# A minibinder at the surface of a CheW-like domain

Our target was a CheW-like domain-containing protein from Actinomycetota: MSSYVTFTVDDGLYGVDVQRVQEALRAHARTRVPLAPEGVAGLVNLRGQVVLTVDLRPRLGLPPVGEDAQQMMVVVQVGGETVSLLVDEIGDVVDVEPDRVEAPPDTLDPAIRPLIRAACTLDERLLLVLDVDEAAAA

Our starting design was a 65-residue minibinder: RPPIYRVLEDRGRVRIYEDDGNIWREELDDRDRPRLILRKDGLEIEVRRDGSVTRVRWRPLSELQ

The predicted pose of the binder on its target:
């Protein structure tokens, strides 16, 4: 079984390997980093740990939303470091049989294909498995 | 609130920005790579332009004078 923490960004359903996820929580206010590239949402202080927050919306070709939209954060481990991914809503943790995990579809937007490691069909919905290392990279 | 910044000082290799009420110090290293330093909430936070955090330390009260 492969287990994923799932979440939504706009209309899309995405997942990250549960073993990479430290926690998921309501988004905290971010401290902007001046002149940072698009997608750098800023810094958050999580119990004394200062963590970079990456906004998945611009990474997925979507406009950002304001802080009053009450987004969520999925805190992940990337190369021994902690990074927070800003997402719209947290979904369920799903278990997927390995034979249902497929390569990303050929119809996937070429702009986001590098961020997607795999795809899984769930009931009537496609789960896109993020390449966390690519998604968190500037 | 629009995401704007203001350059308060520019001394070539050291720049001071105001961004959303925070005062940042930018220092260029010998390869012209920026290192951004913020002092906030009793912390000194050092980041790269891409937001990656390179150092965080608690500032002792004697330094907060």

Picture the site as three neighbouring regions of the target: a loop from Thr31 to Pro37, a hydrophobic strand surface bearing Leu43, Val50 and Leu52, and the end of the chain at Ala138. Every structure and outcome here was computed, so the comparisons reflect predictions about the interface and no measurement of binding.

Each step mutated the baseline, meaning the best design so far, and its mutations were carried forward only if the variant became the new baseline.

## Around the edges of the site

The first step paired Lys40Asn with Asp50Leu. The binder's Lys40 had hydrogen-bonded to target Thr31, while its Asp50 rested against target Ala138. Predicted affinity fell sharply, and the variant could not be placed reliably. Asparagine may have been too short to reach the threonine, but either mutation could have been responsible.

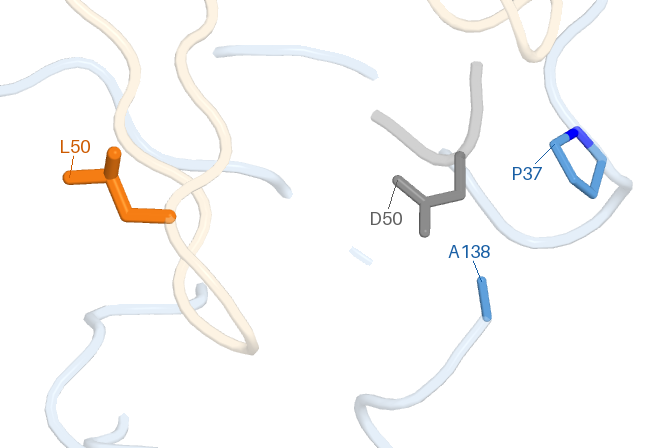
Asp50Leu near target Pro37 and Ala138, with the old side chain in gray, the new one in orange and target residues in blue. These views use one predicted model apiece and draw its polar contacts as dashes; the description keeps to bonds found in a majority of the models.

Next came Arg48Asp, in the binder's fifth strand, where arginine only grazed target Val33. This variant scored far below the baseline and had no dependable binding geometry. So faint a contact did not explain the loss, although reversing the charge might have disturbed the binder itself.

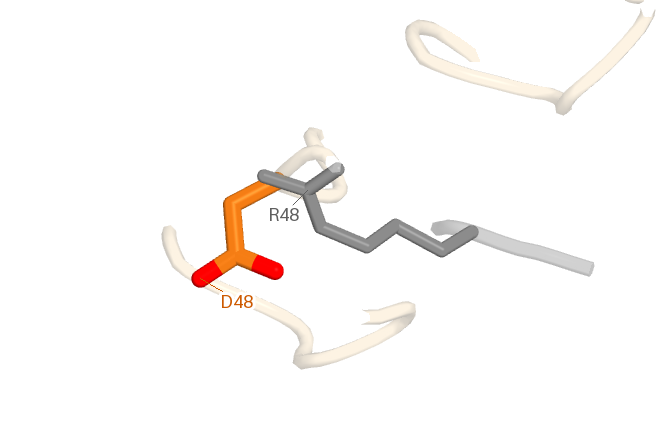
Arg48Asp, with no target residue near enough to be drawn.

Pro3Lys and Ile4Leu changed the binder's opening loop, where both original residues brushed target Arg32. By the model, the pair was much less likely to bind, and its placement was uncertain. Perhaps lysine repelled the arginine or the loop needed proline's stiffness, but the step did not separate the mutations.

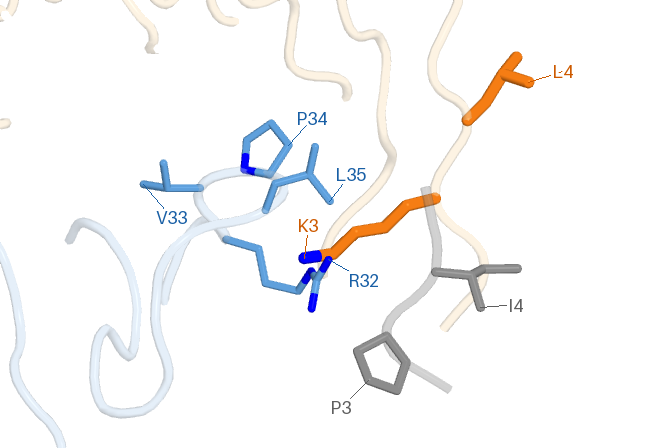
Pro3Lys and Ile4Leu beside target Arg32, Val33, Pro34 and Leu35.

## The target's strands and chain end

Ile45Phe altered a fifth-strand residue that sat against target Val50. Predicted affinity dropped steeply, and no trustworthy arrangement of the complex emerged. A rigid aromatic ring was plausibly too bulky for a space that suited isoleucine.

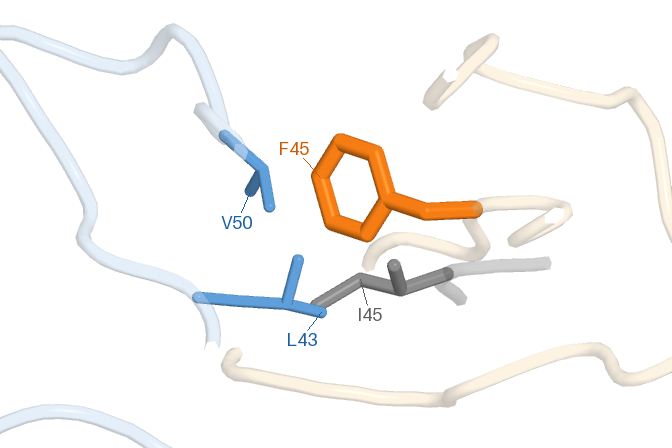
Ile45Phe with target Leu43 and Val50.

The following step combined Lys40His and Ser52Val, replacing the hydrogen-bond partner of target Thr31 and a loop serine that just reached target Leu52. The variant scored far below the baseline, with its position on the target unresolved. Both variants lacking Lys40 had now fared badly, suggesting that its reach or charge mattered, though each carried another mutation.

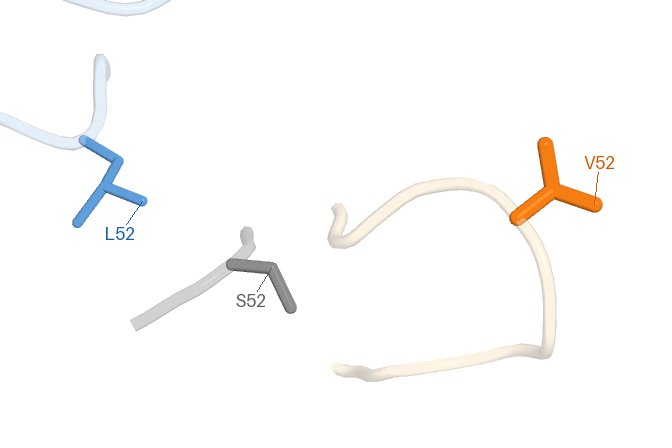
Ser52Val next to target Leu52.

Then came Ser52Arg with Val53Arg. The serine lay at the fringe of target Leu52, and the valine only skimmed target Leu43, Val50 and Leu52. Predicted affinity rose greatly, and this design became the baseline.

The binder shifted on the target. Its Arg52 formed a salt bridge with target Glu134 and a backbone-to-backbone hydrogen bond with target Ala138. Its Arg53 paired with target Glu81, and both arginines leaned on target Ala137. Meanwhile, binder Arg49 traded target Pro34 and Leu35 for Pro37 and Ala138. Long, positive side chains probably helped by reaching acidic groups beyond the hydrophobic patch, though the credit belonged to the pair.

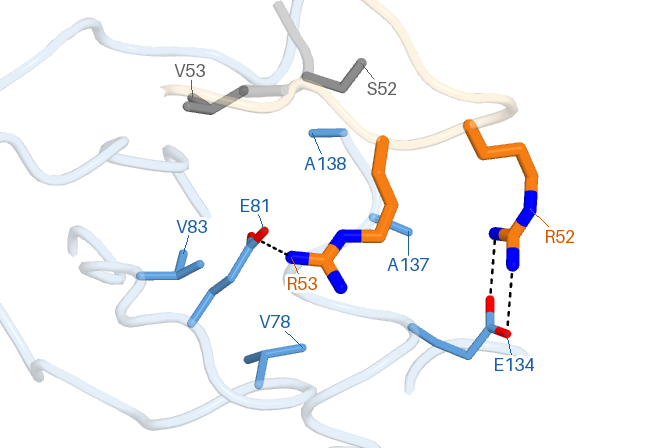
Ser52Arg and Val53Arg among target Glu81, Glu134, Ala137 and Ala138.

Next door, Thr54Val replaced a sixth-strand threonine that touched target Leu52 and hydrogen-bonded to the backbone of target Ala138 through both its own backbone and its side chain. The variant scored level with the baseline, so threonine stayed. Valine lost those bonds but kept target Leu52 and added Pro37, so nonpolar contact may have made up the difference.

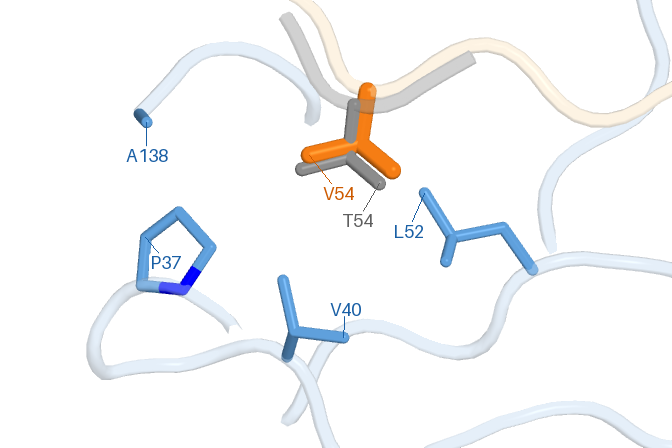
Thr54Val with target Pro37, Val40, Leu52 and Ala138.

## Along the target loop

In the binder's second strand, Tyr17Leu exchanged a ring that lay across target Pro34 and Leu35 for a smaller side chain. The model judged this design more likely to bind, and it became the baseline, retaining both new arginines. Leucine contacted only the proline, but binder Asp19 and Leu36 now met that proline too, and binder Asp20 reached target Arg32. Trimming the ring probably let its neighbours settle closer.

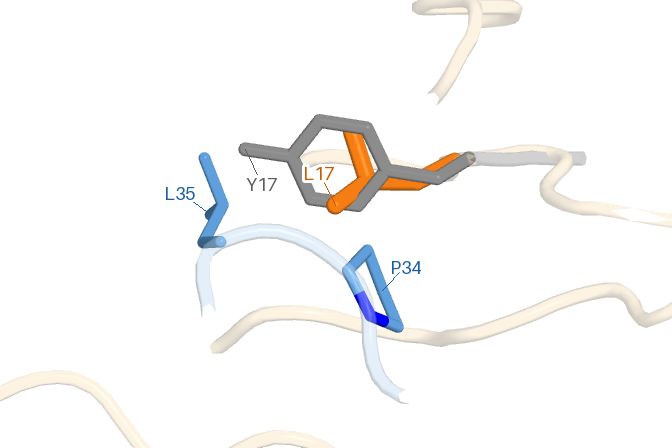
Tyr17Leu beside target Pro34 and Leu35.

Arg49Ile replaced an arginine that rested on target Pro37 and hydrogen-bonded to the backbone of target Ala138. Predicted affinity hardly moved. Isoleucine lay against target Leu35 and Ala36 instead, and binder Glu26 also reached that leucine. One set of contacts seemed to substitute for another, and Arg49 remained.

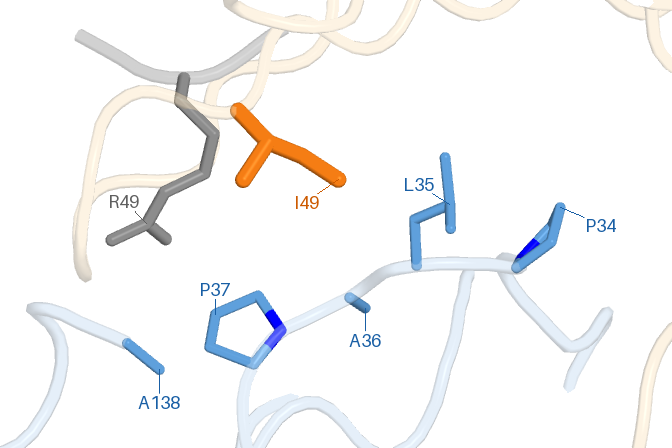
Arg49Ile with target Leu35, Ala36, Pro37 and Ala138.

## The loop and the acidic rim

Ile4Thr and Arg53Ala were made together. The isoleucine had a glancing contact with target Arg32, while the arginine bridged to target Glu81 and touched Ala137. The variant was about as likely to bind as the baseline, by the model, and was not kept. Binder Thr4 made a backbone hydrogen bond to target Arg32, and the alanine scarcely reached target Ala138. Notice that binder Arg57 took up a salt bridge with target Glu81, which may have covered for the missing arginine.

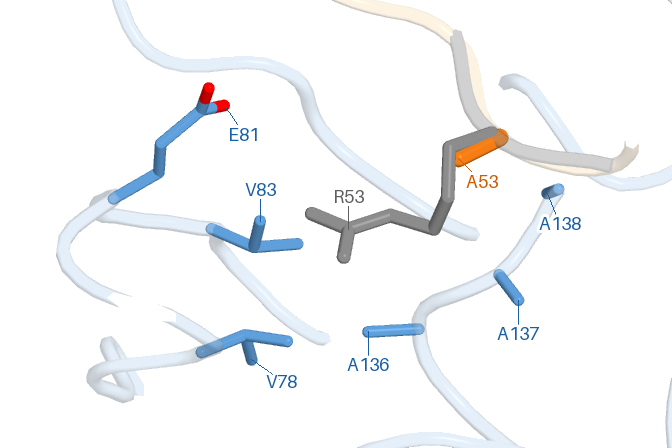
Arg53Ala near target Glu81, Ala137 and Ala138.

Trp24Val changed the third-strand residue that covered target Val33 and Pro34. Predicted affinity fell a long way, leaving no credible docked arrangement. Valine presumably could not replace the broad surface that tryptophan offered the loop.

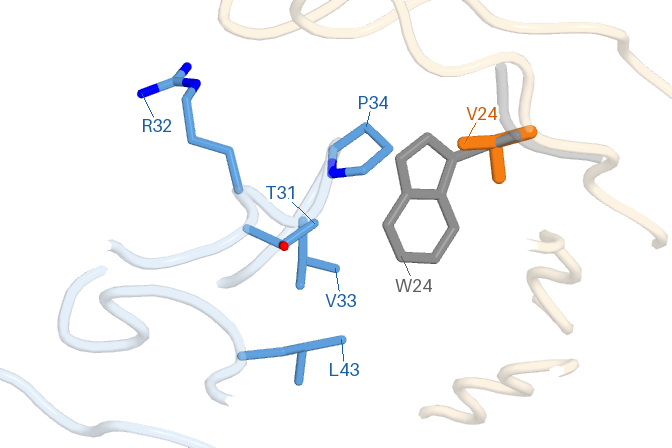
Trp24Val facing target Thr31, Arg32, Val33, Pro34 and Leu43.

Another step combined Trp24Val with Arg53Asn, changing both that ring and the arginine that met target Glu81 and Ala137. It scored far below the baseline and could not be positioned with confidence. Trp24Val alone had been enough for such a loss, so we learned little about asparagine.

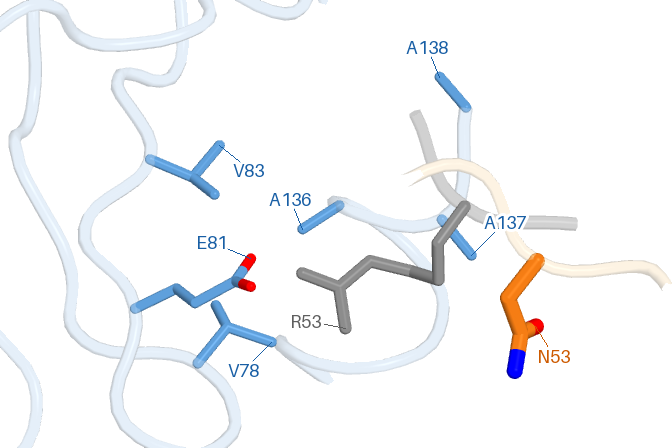
Arg53Asn near target Val78, Glu81, Val83 and Ala137.

Ile4Val came with Arg52Lys. The isoleucine lightly touched target Arg32, and the arginine engaged target Glu134, Ala137 and Ala138. Predicted affinity was essentially unchanged, and the baseline stood. Valine remained marginal, while lysine kept the salt bridge and the Ala137 contact without the backbone bond to Ala138. A long, positive side chain appeared to be sufficient here.

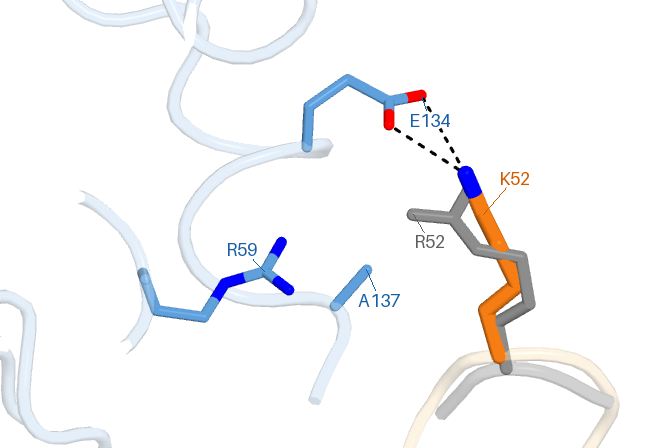
Arg52Lys with target Arg59, Glu134 and Ala137.

Arg53Leu and Thr54Ile made the sixth strand more hydrophobic. The arginine had met target Glu81 and Ala137, and the threonine target Leu52 and Ala138. By the model, this variant was far less likely to bind. The binder shifted, with leucine lying on target Val50 and isoleucine finding no lasting partner. Each position had tolerated a smaller nonpolar residue earlier, so the cause may have been the bulkier replacements or the loss of both polar side chains at once.

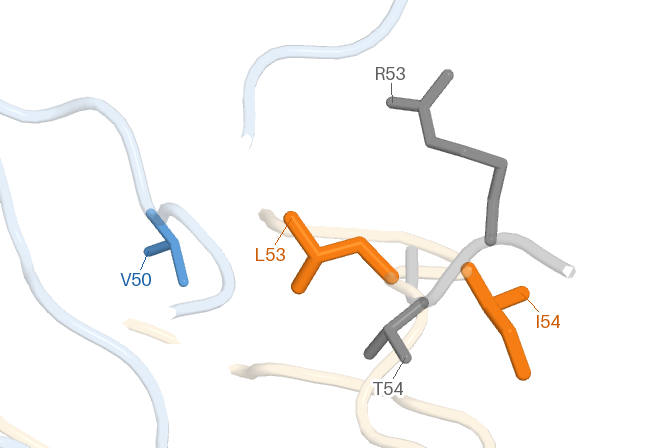
Arg53Leu and Thr54Ile with target Val50.

## Around target Pro34 and Leu35

Leu17Gln put an amide in place of the leucine resting on target Pro34. The variant scored far below the baseline. Glutamine held no consistent target contact, and although binder Ile16 now reached the proline, binder Asp19 lost it and binder Asp20 lost target Arg32. This spot apparently favored a compact, nonpolar side chain.

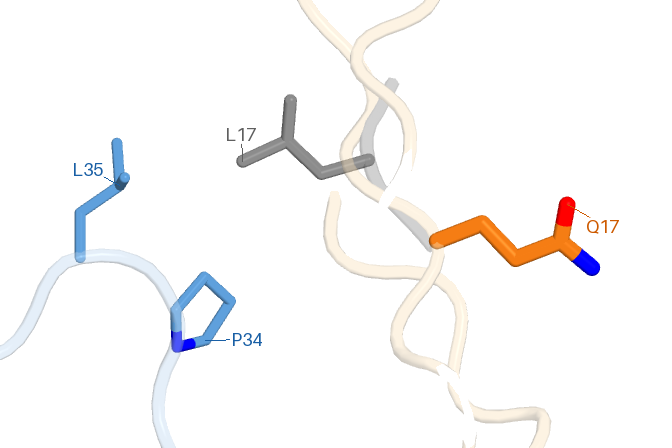
Leu17Gln beside target Pro34 and Leu35.

Tyr5Trp enlarged a ring in the binder's opening loop that lay against target Pro34 and Leu35. Predicted affinity held steady, and tyrosine was retained. Tryptophan touched the same residues, suggesting that the smaller ring already covered the useful surface.

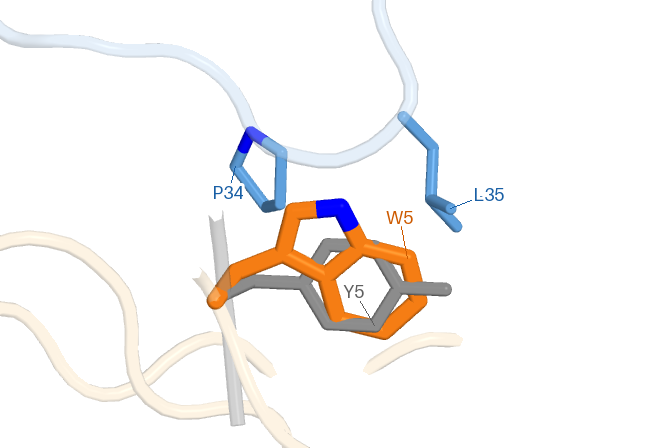
Tyr5Trp against target Pro34 and Leu35.

## What this surface asked of a binder

The best design of the series carried Tyr17Leu, Ser52Arg and Val53Arg, and its predicted affinity stood far above that of the start: RPPIYRVLEDRGRVRILEDDGNIWREELDDRDRPRLILRKDGLEIEVRRDGRRTRVRWRPLSELQ

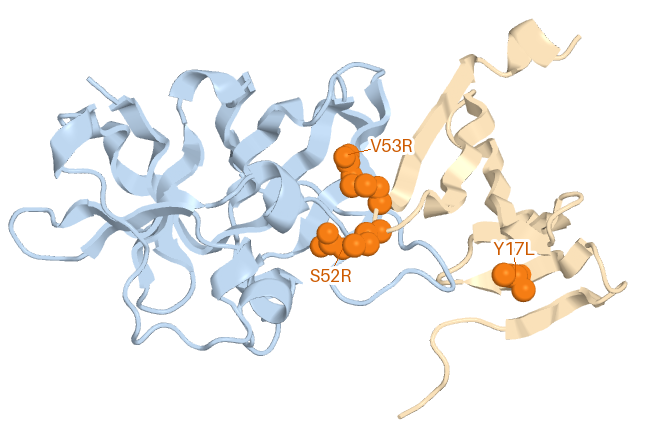
The whole final complex, with the target in pale blue, the binder in pale orange and the side chains changed by Tyr17Leu, Ser52Arg and Val53Arg as orange spheres.

So what did the predictions favor? First, they favored a fitted hydrophobic cover for the target loop around Pro34. On the binder, that meant tryptophan at 24, leucine over tyrosine at 17, and either tyrosine or tryptophan at 5. Alongside these, binder Asp19 paired with target Arg32 and binder Lys40 bonded to target Thr31, though neither was tested alone.

Second, they favored positive side chains facing target Glu134 and Glu81. Arginine or lysine served at binder position 52, and arginine at 53, although alanine was tolerated there in a variant where binder Arg57 reached the acid. Against the target's strands, the binder did well with isoleucine at 45 and threonine or valine at 54, while position 49 accepted arginine or isoleucine beside the loop.

They disfavored shrinking binder Trp24 to valine, or placing glutamine at 17, phenylalanine at 45 or aspartate at 48. With less certainty about the individual culprit, they also argued against replacing binder Lys40 or Pro3, and against putting large aliphatic side chains at 53 and 54 together.